The target is the bacterial cold shock protein CspA.

Target sequence: MAIGTVKWFNPVKGFGFITPDEGGSDAFVHISAVERAGLSTLQEGQRVNYELQPGRNGKSSAENLSVSE

Starting nanobody sequence: EVQLVESGGGVVQPGGSLRLSCAASGFTFSSYDMYWYRQAAGIERELIASILTSGSSNYVDSVKGRFTISRDNSENTMYLQMNSLRAEDTGLYYCASLSLESAFQGGEPDYWGQGTLVTVSS

A model of the two together, with the target as the first chain:
């Protein structure tokens, strides 16, 4: 479980990125993960909990999202 | 060799309808998210609609409720049904494709069509 801040998210493009609190590379987030969390979109600066899952191409993406305070 | 070829543009009166097509070849169409962009004279190209590999569609507010994006993976073709057209919809309409690989790298489309012109004039 990780915590981060939404760097940007574009629901028309269908993806965005989260800046991890712990540092390191930004986490890719696809709109499907946002929809599975019961959200319609993410807002820049929004604090979220997430899990990095191994993605295609060896790159990780954010899953199991929830809003953090 | 990758090609995206738009068609269906034309001249139409305000309130009219047009259906644009984007025929794709040279890549695995079903694996790409697909997009419509438009460009009015003197303005940067803007994203207006998307249809993802899942079939989900999304729109910018200015076209929501008037435009419908769809795709037919068996025909390697994406469509844009444009209803209730307005003068501000005039422009060159482009289709674009984006792989997940390119989305991870910053989200710029892999391939672009050459565009089809839509003119809405009274």
């Amino acid at each position: 479980m990780a915590i981060g801040t939404v760097k940007w998210f574009n629901p028309v493009k269908g993806f965005g990125f989260i800046t991890p609190d712990e540092g390191g590379s930004d986490a890719f987030v696809h709109i499907s993960a946002v929809e599975r969390a019961g959200l319609s979109t993410l807002q820049e600066g929004q604090r979220v909990n997430y899990e990095l899952q191994p993605g295609r191409n060896g790159k990780s993406s954010a899953e199991n999202l929830s809003v953090s305070e | 060799e990758v090609q995206l070829v738009e068609s269906g543009g034309g001249v139409v009166q305000p309130g009219g309808s047009l259906r644009l097509s984007c025929a794709a070849s040279g890549f695995t169409f079903s694996s790409y998210d697909m997009y419509w962009y438009r460009q009015a004279a003197g303005i940067e190209r803007e994203l207006i609609a998307s249809i993802l590999t899942s079939g989900s569609s999304n729109y910018v507010d200015s076209v929501k409720g008037r435009f419908t994006i769809s795709r037919d993976n068996s025909e390697n073709t994406m469509y844009l049904q444009m209803n209730s057209l307005r003068a501000e919809d005039t422009g060159l309409y482009y289709c674009a494709s984006l792989s997940l690989e390119s989305a991870f790298q910053g989200g710029e489309p892999d391939y672009w069509g050459q565009g089809t012109l839509v003119t809405v004039s009274s």

All structures and effects of edits described here come from computational prediction, not from measurement.

The first mutant is F104Q, and its predicted binding to CspA is enhanced. Position 104 sits in the binder's CDR3 loop, where phenylalanine lies against the target's F28 and K59. Glutamine keeps both contacts and adds a hydrogen bond to the target's N57. The gain probably comes from its amide tip, which offers a polar partner that a phenyl ring cannot. F104Q is carried forward, and this mutant becomes the current lead.

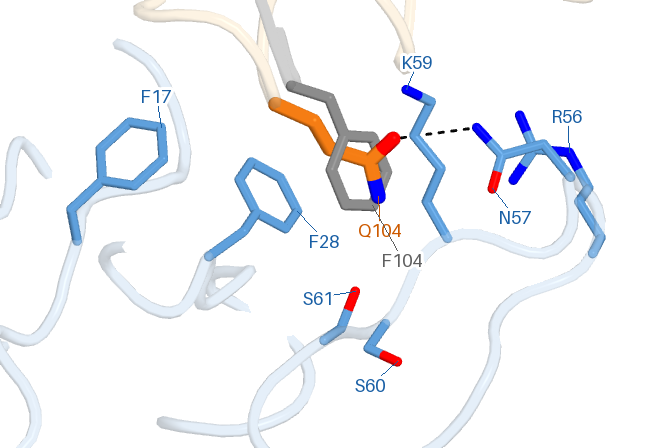
F104Q, with the old side chain in gray, the new one in orange, and target residues including F28, N57 and K59 in blue. Dashes in these pictures mark polar contacts in a single prediction; the description keeps to bonds found in a majority of the models.

After S50W/A103I, the predicted affinity is far lower, and the binder can no longer be placed reliably on CspA. In the current lead, S50 in CDR2 touches the target's V12 and hydrogen bonds to its backbone, while A103 in CDR3 nestles against the target's F15 and F28. Both edits put more bulk where a small residue already makes contact, and tryptophan also removes the serine hydroxyl. Crowding is a plausible cause, but either edit could be responsible.

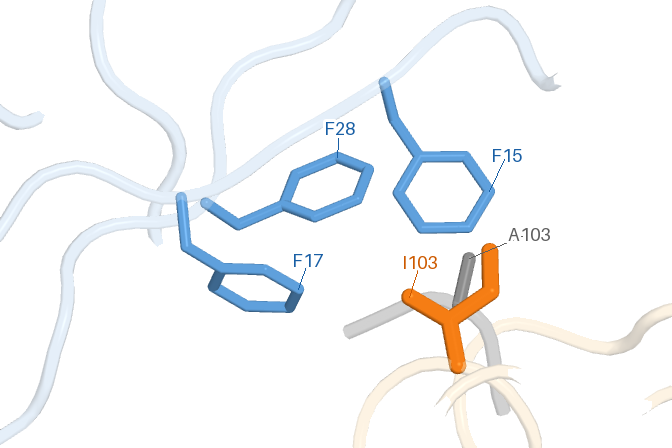
A103I laid onto the earlier design's pose, beside the target's F15, F17 and F28.

With Y32H/Q104L, computed binding comes out weaker than for the current lead. Position 32 in CDR1 makes no consistent contact as either tyrosine or histidine. Leucine at 104 still rests on the target's F28 and K59, but it cannot hydrogen bond to N57. That loss is the likelier explanation, although an indirect effect of Y32H remains possible.

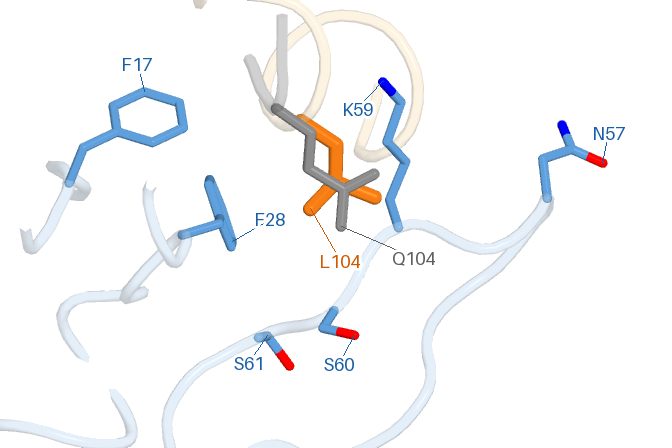
Q104L among target residues including F28, N57 and K59.

The L98M variant is predicted to engage the target about as strongly as the current lead does. Leucine and methionine both lean on the target's F15 from this CDR3 position, so one medium-sized hydrophobic side chain appears to stand in for another. A hydrogen bond also forms between the backbone of the binder's G107 and the target's K13, without a clear benefit. The current lead stays as it is.

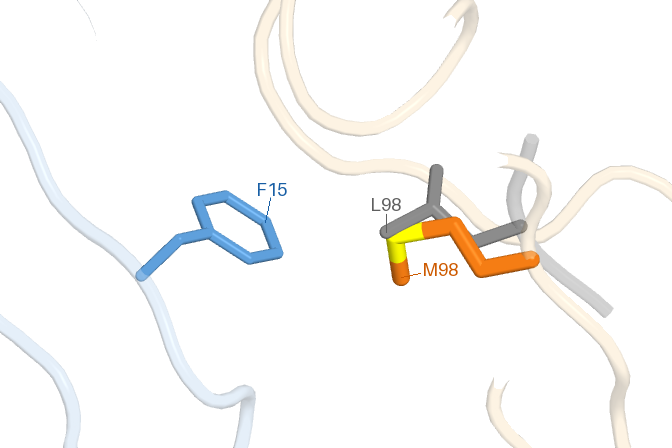
L98M next to the target's F15.

With the current lead as the baseline, S56R leaves predicted affinity about where it was. Serine at this CDR2 position has no steady partner, whereas arginine reaches the target's helix, touching I31 and forming a salt bridge with E35. The new contacts look favorable and do not explain the flat result. Perhaps the cost of ordering a long side chain and stripping water from the charges offsets them. The mutant is set aside.

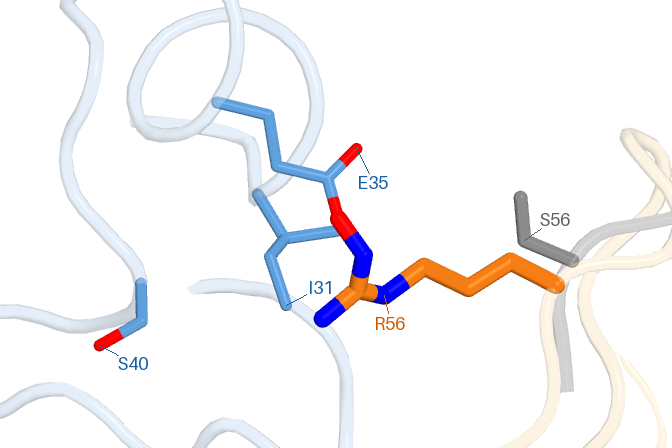
S56R with the target's I31, E35 and S40.

Mutant L52D has sharply diminished predicted binding, and no dependable model of the complex emerges. In the current lead, L52 in CDR2 only grazes the target's K13, H30 and I31. Aspartate might seem a good match for a nearby lysine, but it is shorter than leucine and needs water or well-placed partners around its charge. This spot may offer neither, so light contact is no guarantee that a position is free to change.

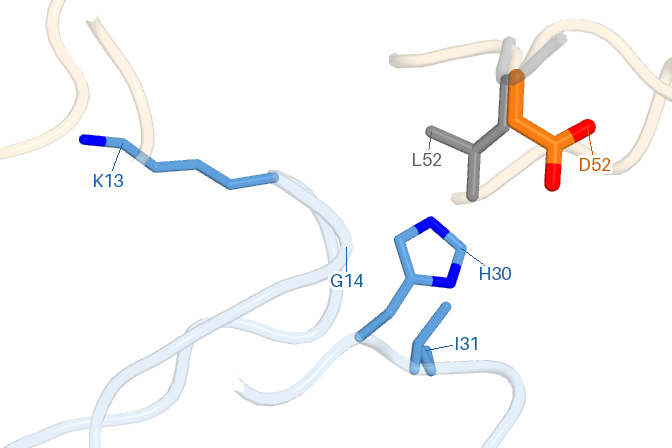
L52D laid onto the earlier design's pose, near the target's K13, G14, H30 and I31.

After N58V/A103G, the modelled affinity is much lower, and the binder's placement is again uncertain. In the current lead, N58 in CDR2 lies against the target's P11 and V12, and valine replaces its amide with a branched hydrophobic group. Glycine at 103 removes the methyl group that meets the target's F15 and F28, and it may loosen CDR3 as well. The two effects cannot be separated here.

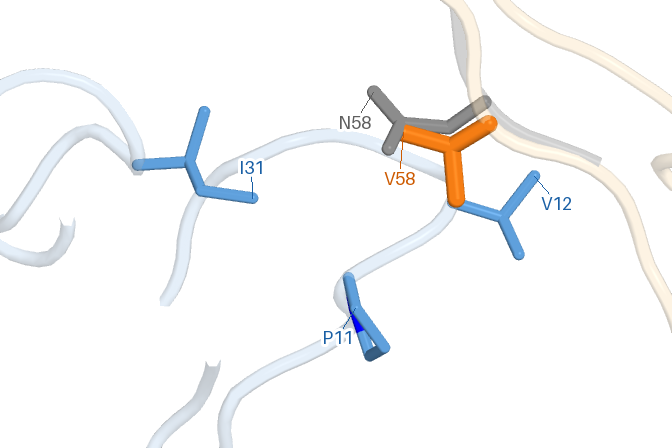
N58V beside the target's P11, V12 and I31.

With A103I/Q104F, predicted binding comes out far weaker than for the current lead, with no trustworthy arrangement of the two proteins. Phenylalanine at 104 gives up the amide that bonds to the target's N57. It also restores the original residue, so this mutant is simply the starting nanobody plus A103I. Since the start has a defined interface, this points to isoleucine, whose branched side chain probably fits poorly against the target's F15 and F28.

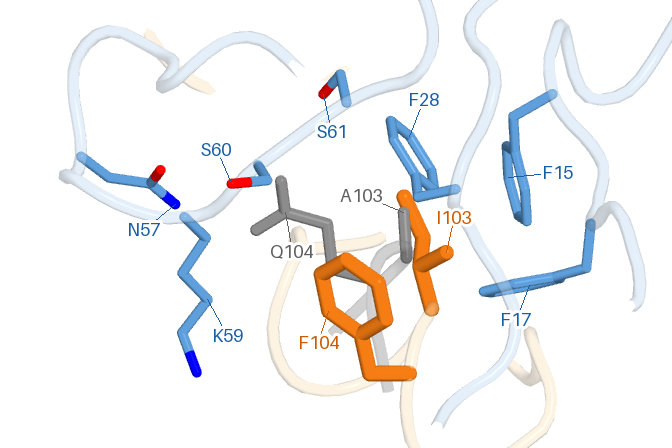
A103I/Q104F laid onto the earlier design's pose, with target residues including F15, F28, N57 and K59.

The S56R/N58G variant is expected to engage the target far more strongly than the current lead does. Arginine again supplies what serine lacks, a contact with the target's I31 and a salt bridge to E35, and here it also hydrogen bonds to the backbone of the target's P11. Glycine at 58 gives up asparagine's contacts with P11 and V12, keeping only a faint touch on V12.

Because S56R alone makes little difference, N58G matters, at least alongside arginine. Removing the side chain may make room for the arginine or let CDR2 settle more comfortably. Both edits are carried into the current lead.

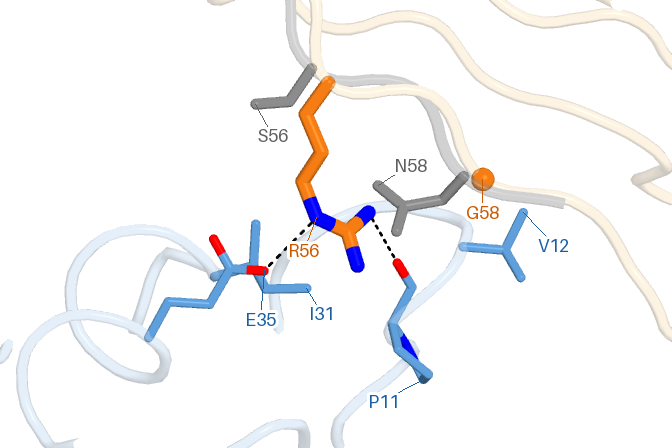
S56R/N58G with the target's P11, V12, I31 and E35.

Against this new baseline, L52V/G106S lowers predicted affinity. Leucine at 52 skims the target's K13, G14, H30 and I31, while valine sits more firmly on just H30 and I31. The binder's D33 also gains a hydrogen bond to the target's H30. In CDR3, G106 brushes the target's W8 and F17, and serine loses that touch. The added contacts do not account for a decline; the loop may need glycine's flexibility, or position 52 may need leucine's reach.

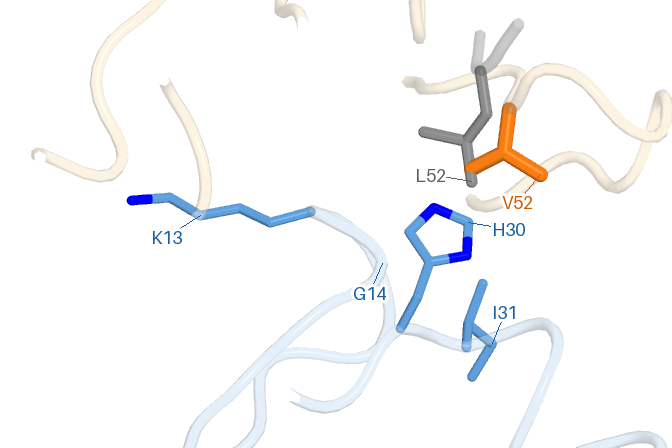
L52V near the target's K13, G14, H30 and I31.

Mutant L52N/G106T shows greatly diminished binding in the prediction. Neither new residue keeps the light contacts of the one it replaces, and the binder's R56 loses its hydrogen bond to the backbone of the target's P11. As with aspartate, a polar residue at 52 accompanies a large drop, which suggests a preference for hydrophobic chemistry there. Threonine at 106 may share the blame by restricting the loop.

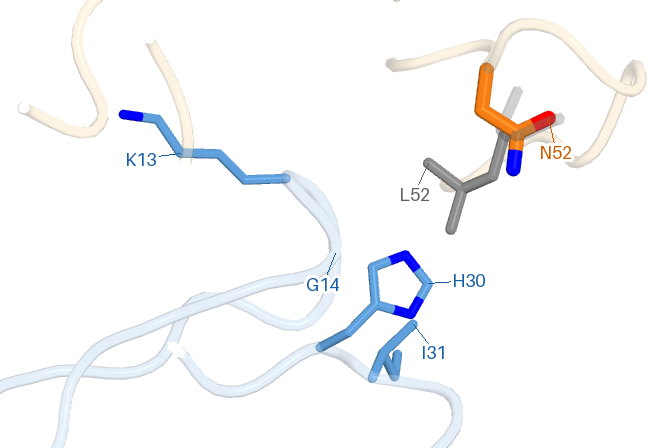
L52N near the target's K13, G14, H30 and I31.

After L98M/P109Y, the computed affinity is higher. Methionine preserves leucine's contact with the target's F15. Further along CDR3, proline at 109 has no lasting contact, and tyrosine just reaches the target's K13. Such a small change in contacts hardly explains the gain. L98M alone is neutral in an earlier background, which hints that replacing the rigid proline helps, but P109Y is not tested by itself. Both edits join the current lead.

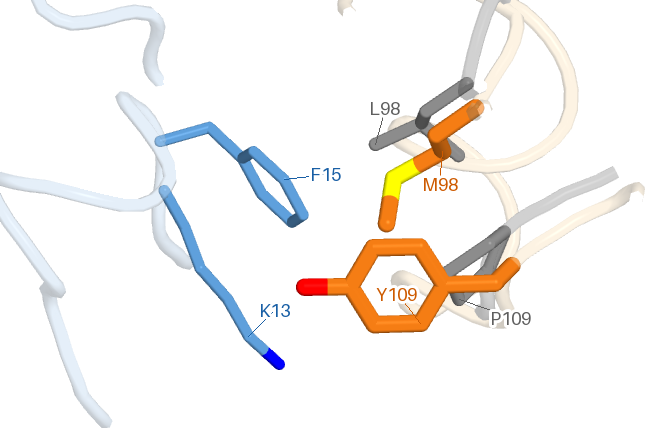
L98M/P109Y with the target's K13 and F15.

With M98W/L100F, modelled binding comes out much weaker than for the current lead. Tryptophan stays on the target's F15. At CDR3 position 100, where leucine touches the target's F28, phenylalanine extends to K59, S60 and S61 as well. The binder's D33 and E101 pick up contacts with the target's H30 and K59 respectively, but its Q104 loses the hydrogen bond to the target's N57. The larger rings seem to buy extra contact at the price of the loop's existing fit.

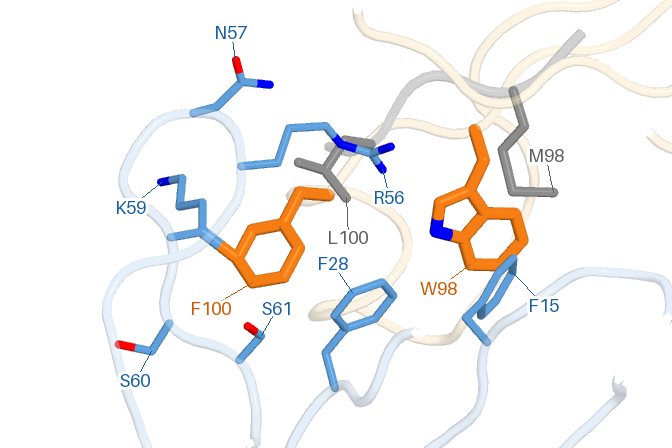
M98W/L100F among target residues including F15, F28, K59, S60 and S61.

The A103F/Y109M variant is predicted to engage CspA far less strongly than the current lead does. Unlike alanine, phenylalanine at 103 misses the target's F15, lying instead against F28, K59 and S60, with a backbone hydrogen bond to K59. Methionine at 109 meets the target's F15 rather than grazing K13.

The effects spread: the binder's L100 and Q104 both leave the target's F28, Q104 loses its bond to N57, and the binder's L100 and D33 now contact the target's H30. A bulky residue at 103 displacing the loop would fit the A103I result, though Y109M may contribute.

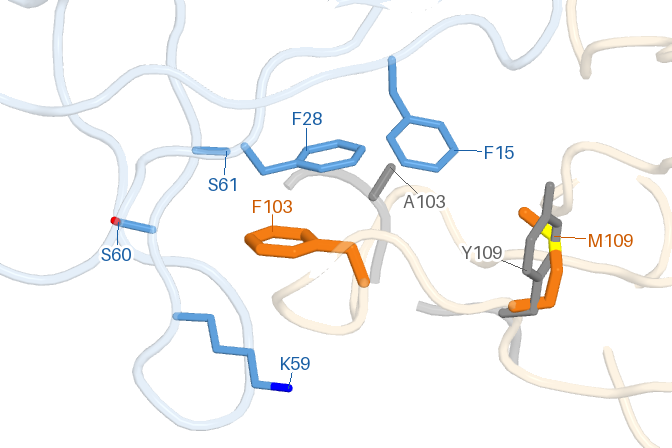
A103F/Y109M with the old binder laid onto the new pose, beside the target's F15, F28, K59, S60 and S61.

Taking the current lead as the baseline, R56N/E101D lowers expected affinity. Asparagine at 56 loses arginine's contact with the target's I31 and its salt bridge to E35, which it now scarcely reaches. In CDR3, E101 only brushes the target's N57, while aspartate forms a salt bridge with the target's K59. One salt bridge is thus traded for another, and the new one apparently does not make up for losing the hold on the helix.

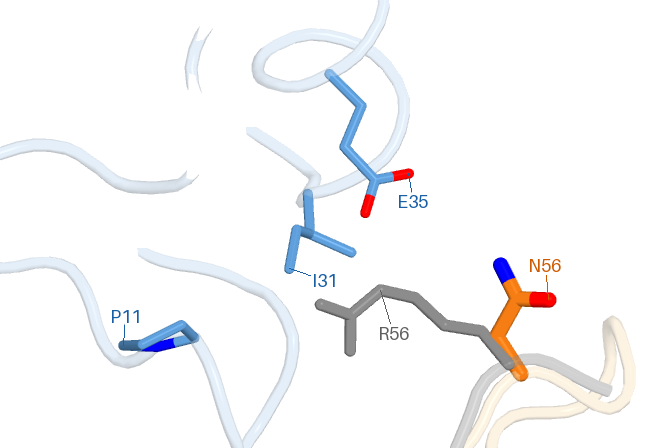
R56N with the target's P11, I31 and E35.

For mutant R56L/Q104W, predicted binding is diminished. Leucine still touches the target's I31, and tryptophan still lies against its F28 and K59, but the salt bridge to E35 and the hydrogen bond to N57 are gone. Neither edit is isolated, yet together they suggest that hydrophobic contact is only part of what these positions provide. Neither is kept.

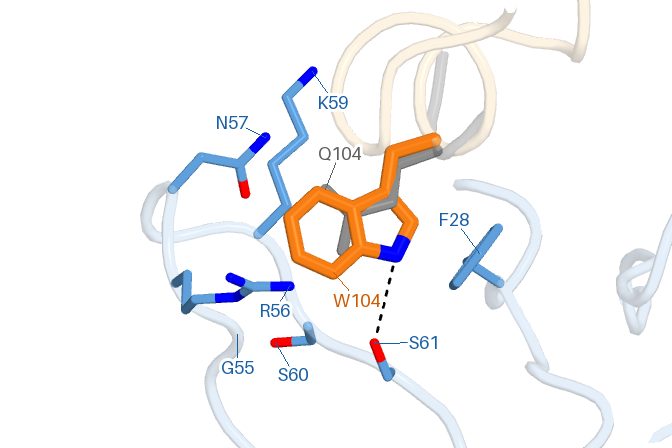
Q104W among target residues including F28, N57 and K59.

The best design overall is S56R/N58G/L98M/F104Q/P109Y, which has a confidently modelled interface and is predicted to bind far more strongly than the starting nanobody.

Final sequence: EVQLVESGGGVVQPGGSLRLSCAASGFTFSSYDMYWYRQAAGIERELIASILTSGRSGYVDSVKGRFTISRDNSENTMYLQMNSLRAEDTGLYYCASMSLESAQQGGEYDYWGQGTLVTVSS

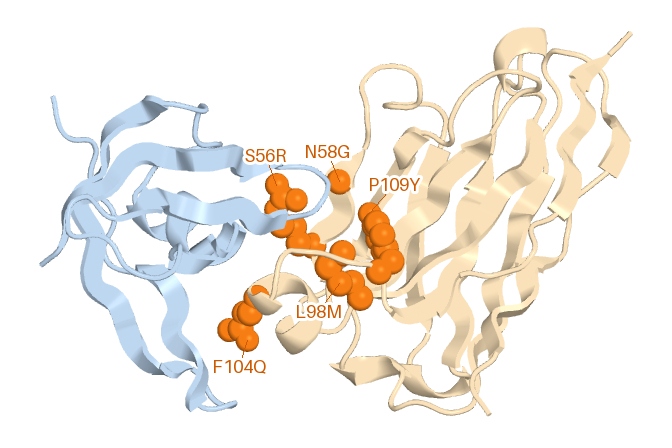
The whole final complex, with CspA in pale blue, the binder in pale orange, and the side chains that differ from the start as orange spheres.

The predictions favor a binder that covers CspA's F15 and F28 with modestly sized CDR3 side chains: methionine or leucine at 98, leucine at 100 and alanine at 103. Around this patch, they favor residues that combine surface contact with a polar tip. The binder's Q104 rests on the target's F28 and K59 while bonding to N57, and its R56 rests on the target's I31 while pairing with E35, showing a benefit when accompanied by glycine at 58. The target's V12 and K13 are held throughout the best design by the binder's Y35, L47 and S50, with Y35 and S50 hydrogen bonding to the target backbone. Tyrosine at 109 is favored together with M98, although it makes little contact.

The predictions disfavor isoleucine at binder position 103 and aspartate at 52, where leucine fares best. Paired edits also argue, less directly, against large aromatic rings at 50, 98, 100 and 103, against glycine at 103, against replacing G106, and against giving up the polar contacts at 56 and 104. On this target, extra contacts alone are a poor guide to predicted binding, and the favored designs keep the fit on F15 and F28 intact.